# Side-chain swaps in a minibinder against a Mesorhizobium AsnC/Lrp protein

The target was the transcription regulator AsnC/Lrp ligand binding domain-containing protein from Mesorhizobium.

Target sequence: MDDLDRSVDPTSLGKSLTVVVTVELDREHLDVLSAFKRAMQAAKEVTQCYMVTGDADFVLILAIEDLDAFDVFVKTKLFTDPSVRKFKSMITLDRVKTEPRITE

Starting minibinder: PSAKEAVEILKKDRSPEVLKEAAEEILKIALKHEKEAEKVLGGKDDFDLLKQLVKKAEELADGKEKEYEDAYKEGYGNALIEFAKRLAKIEQ

All structures and outcomes were computed rather than measured, so each statement about binding is a prediction from a modeled interface.

1. The first variant put L49P/E65K into the starting design. L49, in the binder's helix 4, had packed against target L17, L67 and I91, while loop residue E65 had formed a salt bridge with target K75 close to the like-charged D71. The pair was predicted to impair binding severely, and the start remained the running best. No reliable pose emerged. Proline probably disturbed the helix while removing a hydrophobic contact, though the charge reversal may have contributed.

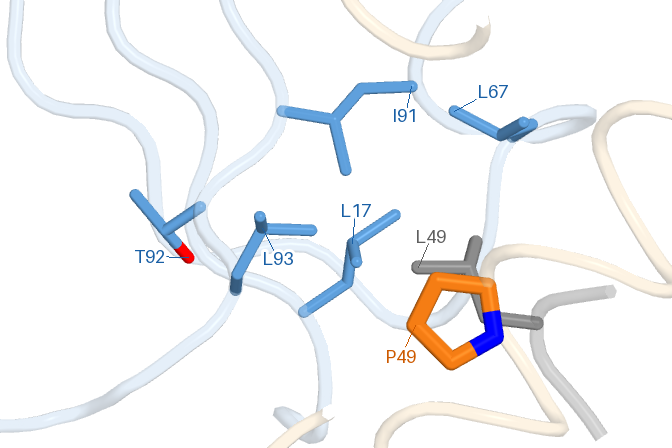
L49P is shown with the old side chain in gray, the new one in orange, and target L17, L67, I91, T92 and L93 in blue. Dashes in these pictures mark polar contacts in a single prediction; some don't hold up in repeat predictions, and the text doesn't count them.

2. D46E/Q52F changed two positions in helix 4. D46 had sat near the like charge of target D94, and Q52 had rested on target D66 and L67, hydrogen bonding to the L67 backbone. This variant was far inferior by the score and was dropped. It could not be placed confidently on the target. Phenylalanine cannot make glutamine's hydrogen bond, a plausible cost, and glutamate would have kept the repulsion.

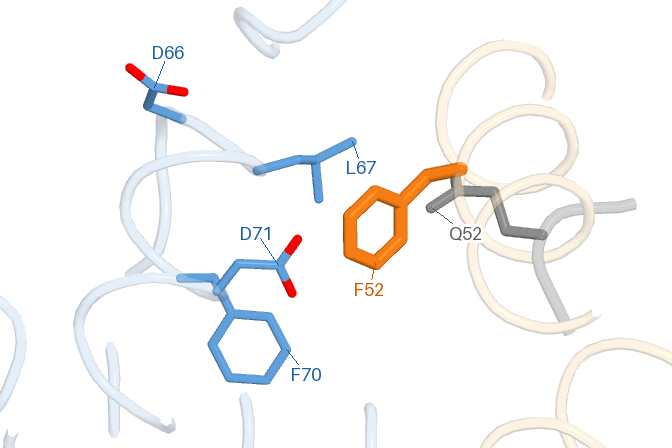
Q52F is shown with target D66, L67, F70 and D71.

3. Next came L53R/K55M, also in helix 4, where L53 had touched target L67 and K55 had paired with target D68. The swaps were computed to be highly unfavorable and were not kept. With no dependable complex to inspect, the likeliest reading was that arginine brought a charge against a hydrophobic surface while methionine gave up a salt bridge.

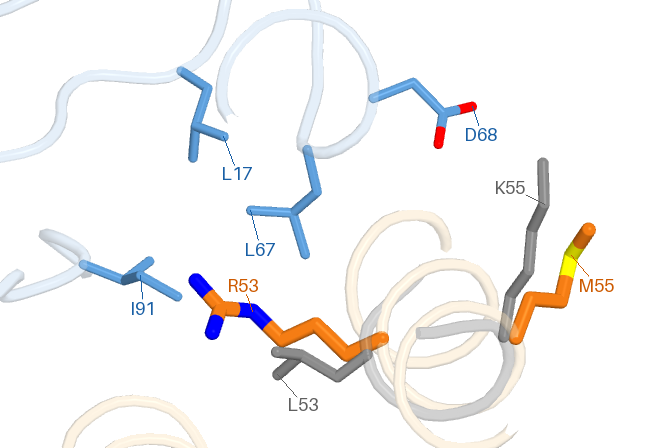
L53R/K55M is laid onto the earlier design's pose beside target L17, L67, D68 and I91.

4. K56Y/Y72G replaced two partners of target D71. K56 had bridged to target D68 and D71 while lying on L67; Y72, in helix 5, had packed on target F70, D71 and V74 and hydrogen bonded to D71. Binding was predicted to weaken greatly, so the start stood. The binding mode was left uncertain. Tyrosine lacks the charge that suited the acidic pair, and glycine removes a ring and tends to loosen helices, so either swap could have been responsible.

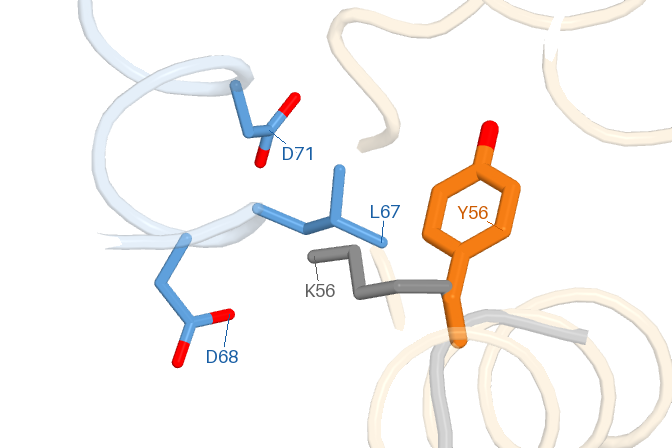
K56Y is overlaid on the earlier design's pose with target L67, D68 and D71.

5. In L49F/F83H/R86E, the old leucine had contacted target L17, L67 and I91, while on helix 5, F83 had leaned on target L93 and R86 had paired with target D94. The combination was expected to hurt badly and was discarded. No convincing pose was obtained. Crowding at binder position 49, a more polar ring at 83 and an acid at 86 were all possible causes.

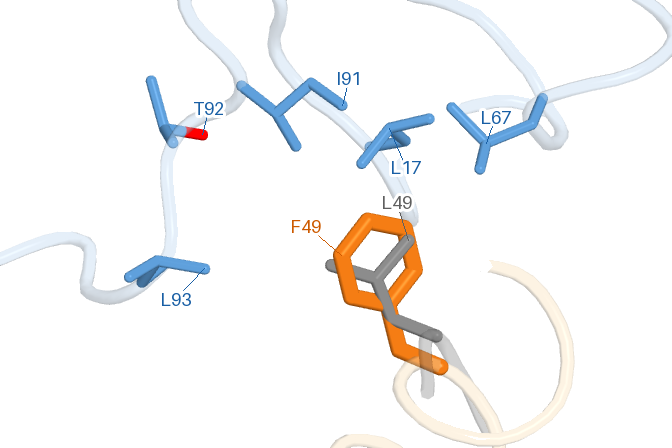
L49F is shown among target L17, L67, I91, T92 and L93.

6. E65D/E82N shortened two side chains: E65, which had bridged to target K75 near D71, and helix 5 residue E82, which had lain against target L93. The variant was inferior by the score, leaving the start in place. Both new residues kept those contacts, but binder R86 lost its salt bridge to target D94. That indirect loss may have mattered, as may asparagine's poor fit to a helix.

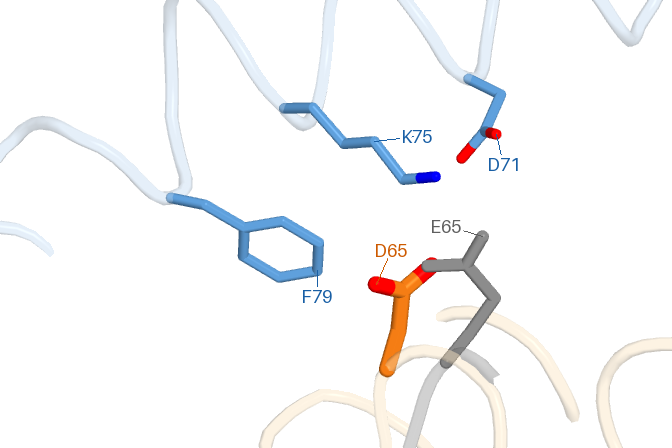
E65D is shown with target D71, K75 and F79, with the old binder laid onto the new pose.

7. E65D/G75M combined the same loop swap, at the partner of target K75, with one in helix 5, where G75 had only grazed target S89 and I91. This was predicted to improve binding, and both swaps entered the running best. M75 packed on target F70, S89 and I91, and D65 kept its salt bridge while adding packing on target K75. Binder Y72 also reached target F79, although binder K64 came near the like charge of target K75. Since E65D had also appeared in an inferior variant, methionine filling the space above the target's strand was the likelier source of the gain, though it was not tested alone.

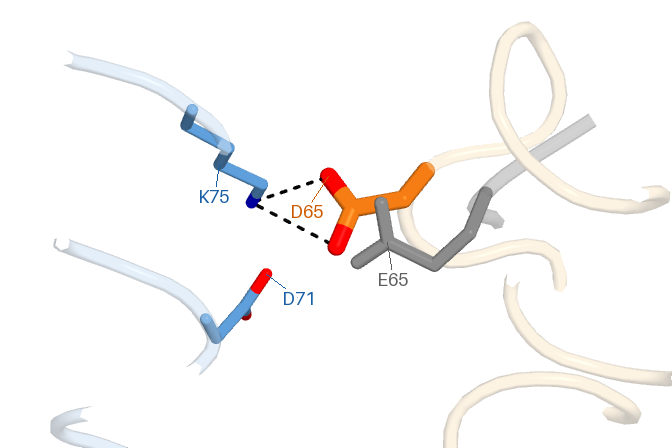
E65D is shown beside target D71 and K75.

8. L49Y/Y72W enlarged two residues of the new running best, in which L49 had touched target L17 and L67, and Y72 had contacted target D71, V74 and F79, with a hydrogen bond to D71. The result was computed to be strongly unfavorable and was set aside. Y49 packed on target L17, L67 and I91, and W72 on target D71, V74 and K75, with binder Y76 taking over the hydrogen bond. However, binder M75 lost target I91 and binder E82 lost target L93, suggesting that the larger rings fitted at their neighbors' expense.

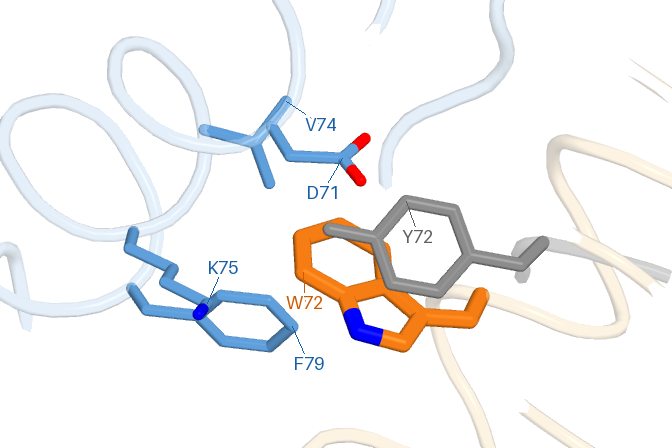
Y72W is shown with target D71, V74, K75 and F79.

9. Y68L/M75I/E82I introduced branched aliphatic side chains. Loop residue Y68 had rested on target K75 and F79, M75 on target F70, S89 and I91, and E82 on target L93. Predicted binding was essentially unchanged, and the running best was retained. Each replacement kept its predecessor's partners, and L68 added target V74. Target F79 traded contact with binder A71 and Y72 for binder E67. These sites apparently accepted other nonpolar shapes, unless gains and losses canceled.

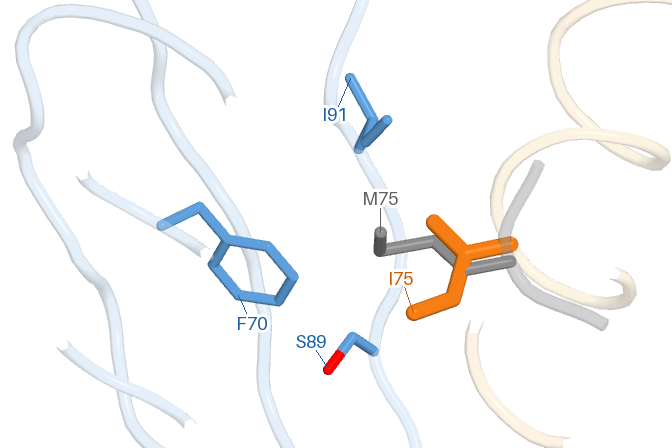
M75I is shown against target F70, S89 and I91.

10. Y68F/M75G/R86K altered the ring on target K75 and F79, the methionine on target F70, S89 and I91, and the arginine paired with target D94. The swaps were predicted to weaken binding and were not carried forward. F68 held the same partners, but G75 scarcely reached the strand, and K86 only brushed target L93, without a salt bridge. Binder A71 and A79 picked up target F87 and I91, respectively. Losing the methionine's packing was a likely cost, consistent with variant 7.

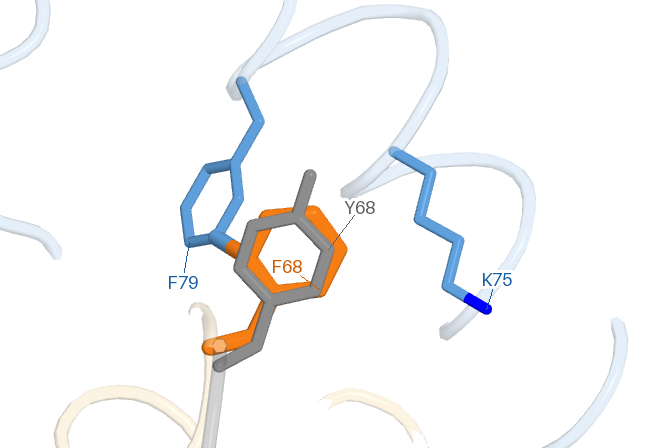
Y68F is shown with target K75 and F79.

11. Before L49K/Y68F/R86M, L49 had lain on target L17 and L67, Y68 had touched target K75 and F79, and R86 had bridged to target D94. This set was expected to hurt and was dropped. K49 kept target L17 and hydrogen bonded to the backbone of target T92, but left L67. F68 packed as before, while M86 settled on target L93, which binder E82 no longer touched. The new hydrogen bond probably did not repay placing a charge in a hydrophobic patch.

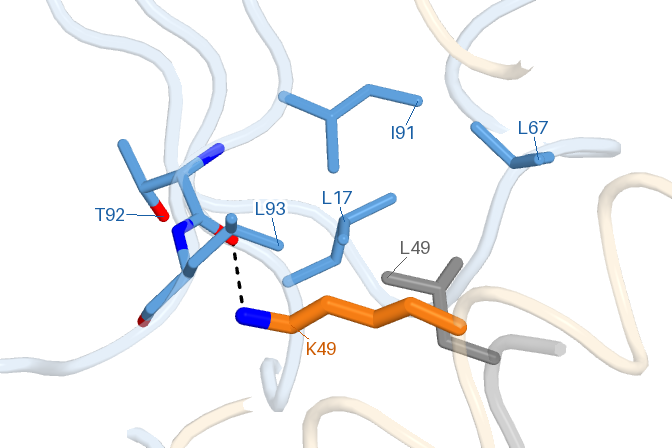
L49K is shown among target L17, L67, I91, T92 and L93.

12. D45Q/E82F replaced two acids, D45 of helix 4 having packed on target K15 and E82 on target L93. By the score it was inferior to the running best, which stayed. Q45 made only glancing contact with target T11, whereas F82 remained on target L93. Target D94 lost both its salt bridge with binder R86 and its proximity to binder D46. Removing an acid beside a target lysine may have loosened this end of the interface.

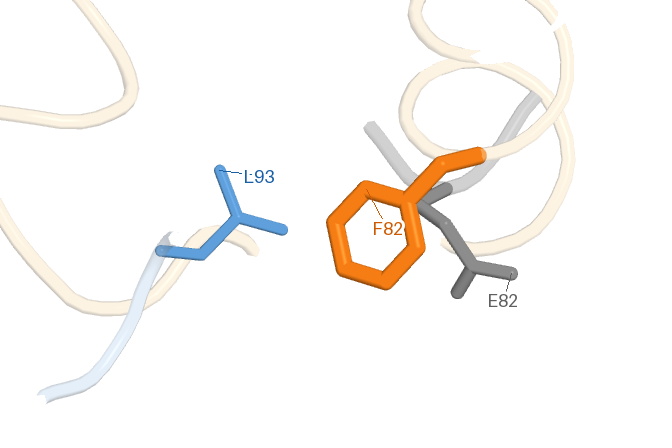
E82F is shown next to target L93.

13. Q52D/K55Q changed the glutamine that had packed on target L67 and bonded to its backbone, along with the lysine paired with target D68. The pair was predicted to impair binding and was rejected. D52 hardly reached target L67, and Q55 found no lasting partner. Both polar links were gone, and the more negative binder surface presumably suited target D66 and D68 poorly.

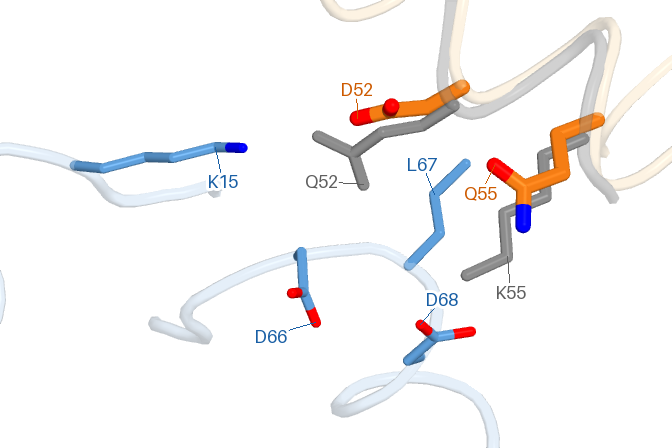
Q52D/K55Q is shown with target K15, D66, L67 and D68.

14. In A22V/D46R/Y68F, A22 of helix 2 had made no stable target contact, D46 had faced target D94, and Y68 had packed on target K75 and F79. The computed effect was about neutral, so none was adopted. V22 stayed out of contact and F68 kept its partners. R46 hydrogen bonded to the backbone of target S16 and L93, while binder Y72 slipped off target F79. The contacts did not clearly explain why trading repulsion for hydrogen bonds brought no gain.

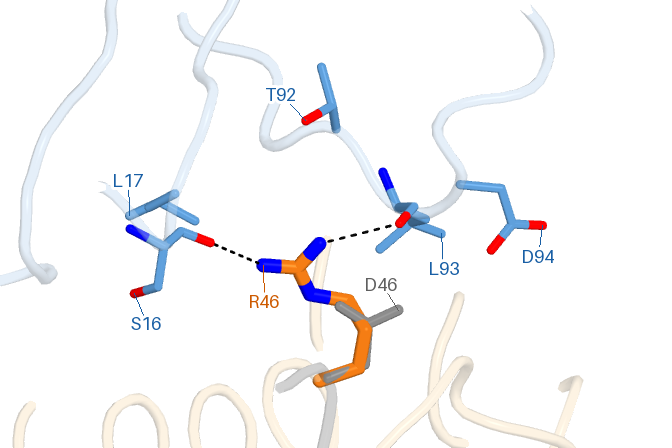
D46R is shown with target S16, L17, T92, L93 and D94.

15. E82R/R86E exchanged charges along helix 5, where E82 had touched target L93 and R86 had paired with target D94. The variant came out roughly level by the score, and the running best stood. R82 still lay on target L93, but E86 had no consistent partner. Binder D46 moved away from target D94 and onto L93, and target I91 contacted binder L49 instead of M75. The salt bridge thus seemed dispensable here, perhaps because a repulsion eased too, which cautioned against blaming its loss alone for earlier results.

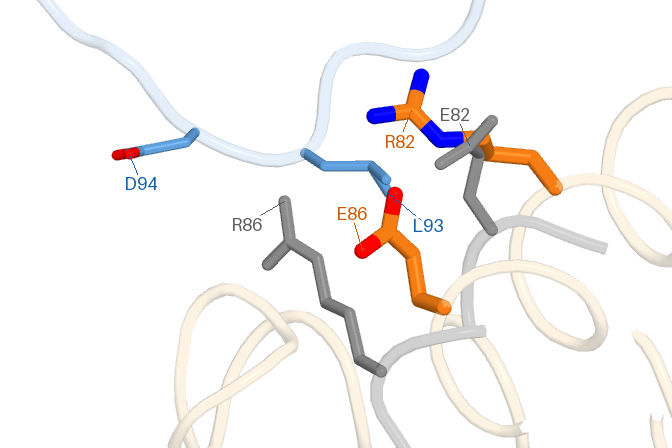
E82R/R86E is shown beside target L93 and D94.

16. D46K/L53A replaced the acid near target D94 and the leucine on target L67. It was computed to be unfavorable and was not kept. K46 packed on target L93 and bonded to its backbone, while A53 barely reached target L67. Binder K56, Y72 and R86 gained packing on target D68, K75 and L93, respectively. Given those additions, cutting position 53 back to a methyl group was the more plausible cost, though the swaps were not separated.

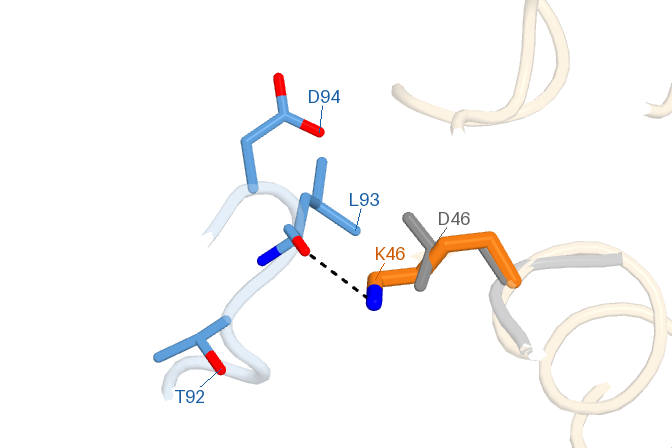
D46K is shown with target T92, L93 and D94.

17. D46N/L53V/D65Y changed the same two residues, beside target D94 and L67, plus the loop aspartate that had bridged to target K75 near the like-charged D71. Binding was predicted to strengthen, and this became the running best. N46 hydrogen bonded to target D94 and the L93 backbone; Y65 gave up the salt bridge but packed on and hydrogen bonded to target D71. V53 only skimmed target L67 and I91, while binder L49 regained target I91. Turning two repulsions into hydrogen bonds probably outweighed any packing lost at 53, although no single swap could be credited.

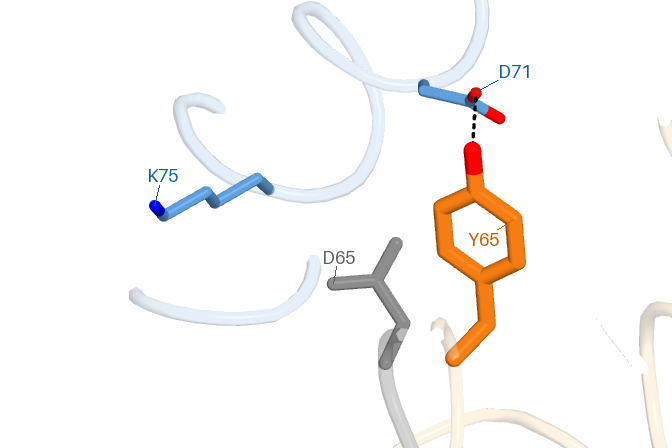
D65Y is shown beside target D71 and K75.

18. K73W/M75I was made in helix 5 of that design, where K73 had lacked a steady target partner and M75 had covered target F70, S89 and I91. The swaps were expected to hurt and were left behind. W73 also stayed off the target, and I75 kept the methionine's partners. In the binder's loop, E67 lost target F79 and Y68 lost target V74, although binder Y72 gained target F79. The cause was unclear, since M75I had been part of a neutral variant earlier.

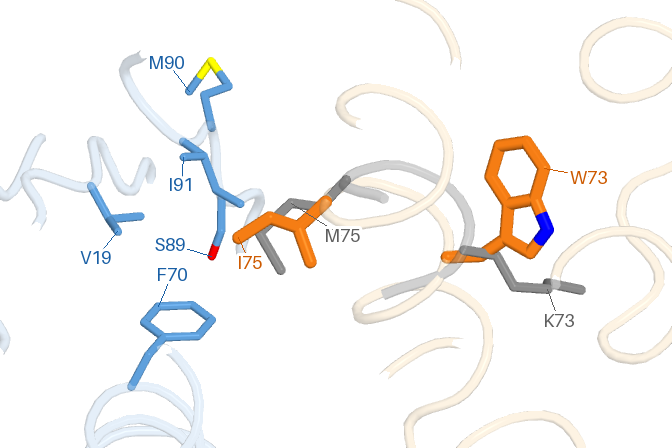
K73W/M75I is shown with target V19, F70, S89, M90 and I91.

19. In E67D/Y72V/R86K, E67 had touched target F79, Y72 had packed on target F70 and D71 with a hydrogen bond to the latter, and R86 had lain on target L93 while bridging to D94. The variant was inferior by the score and was not adopted. D67 kept its contact, but V72 lost hold of the target and K86 only grazed target L93. Binder Y76 left target I91 and bonded to D71, and binder E82 lost target L93. Removing the tyrosine probably mattered, as every variant that replaced it fared worse.

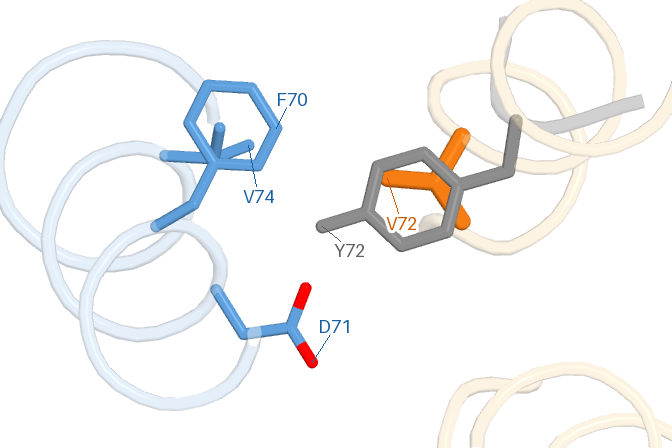
Y72V is shown with target F70, D71 and V74.

The best design overall was variant 17, which carried D46N/L53V/E65Y/G75M relative to the start and was far superior to it by the score.

Final sequence: PSAKEAVEILKKDRSPEVLKEAAEEILKIALKHEKEAEKVLGGKDNFDLLKQVVKKAEELADGKYKEYEDAYKEMYGNALIEFAKRLAKIEQ

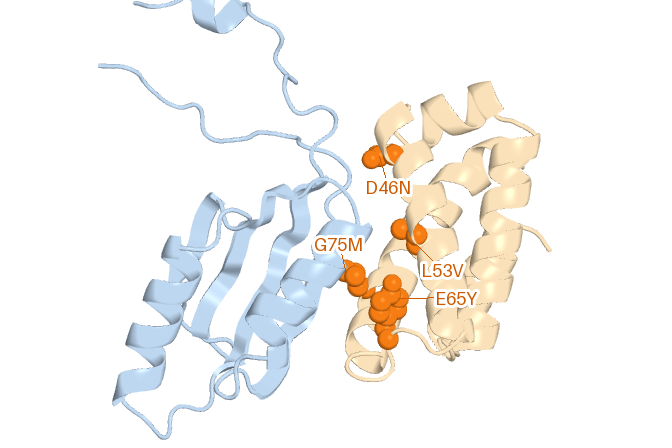
The whole final complex is shown with the target in pale blue, the binder in pale orange, and side chains that differ from the start as orange spheres.

The predictions favored a binder with a closely fitted hydrophobic center: leucine at 49 on target L17, L67 and I91, methionine rather than glycine at 75 over target F70, S89 and I91, and tyrosine at 72 against target F70 and D71. Around these, binder Y76 covered target L67 and I91, binder Y68 lay on target V74 and F79, and binder E82, F83 and R86 surrounded target L93. Binder positions 68 and 82 accepted several side chains able to keep their packing.

At the target's acidic edges, the predictions favored neutral hydrogen-bonding residues over acids, with asparagine at 46 facing target D94 and tyrosine at 65 facing target D71. They also favored keeping binder Q52 on the backbone of target L67, and binder K55 and K56 near the acidic stretch around target D68. The changes to avoid were proline, a charge or a bulky ring at binder position 49, arginine or alanine at 53, and replacement of Q52 or Y72. Because the swaps always came in groups, each of these preferences was an inference from combinations.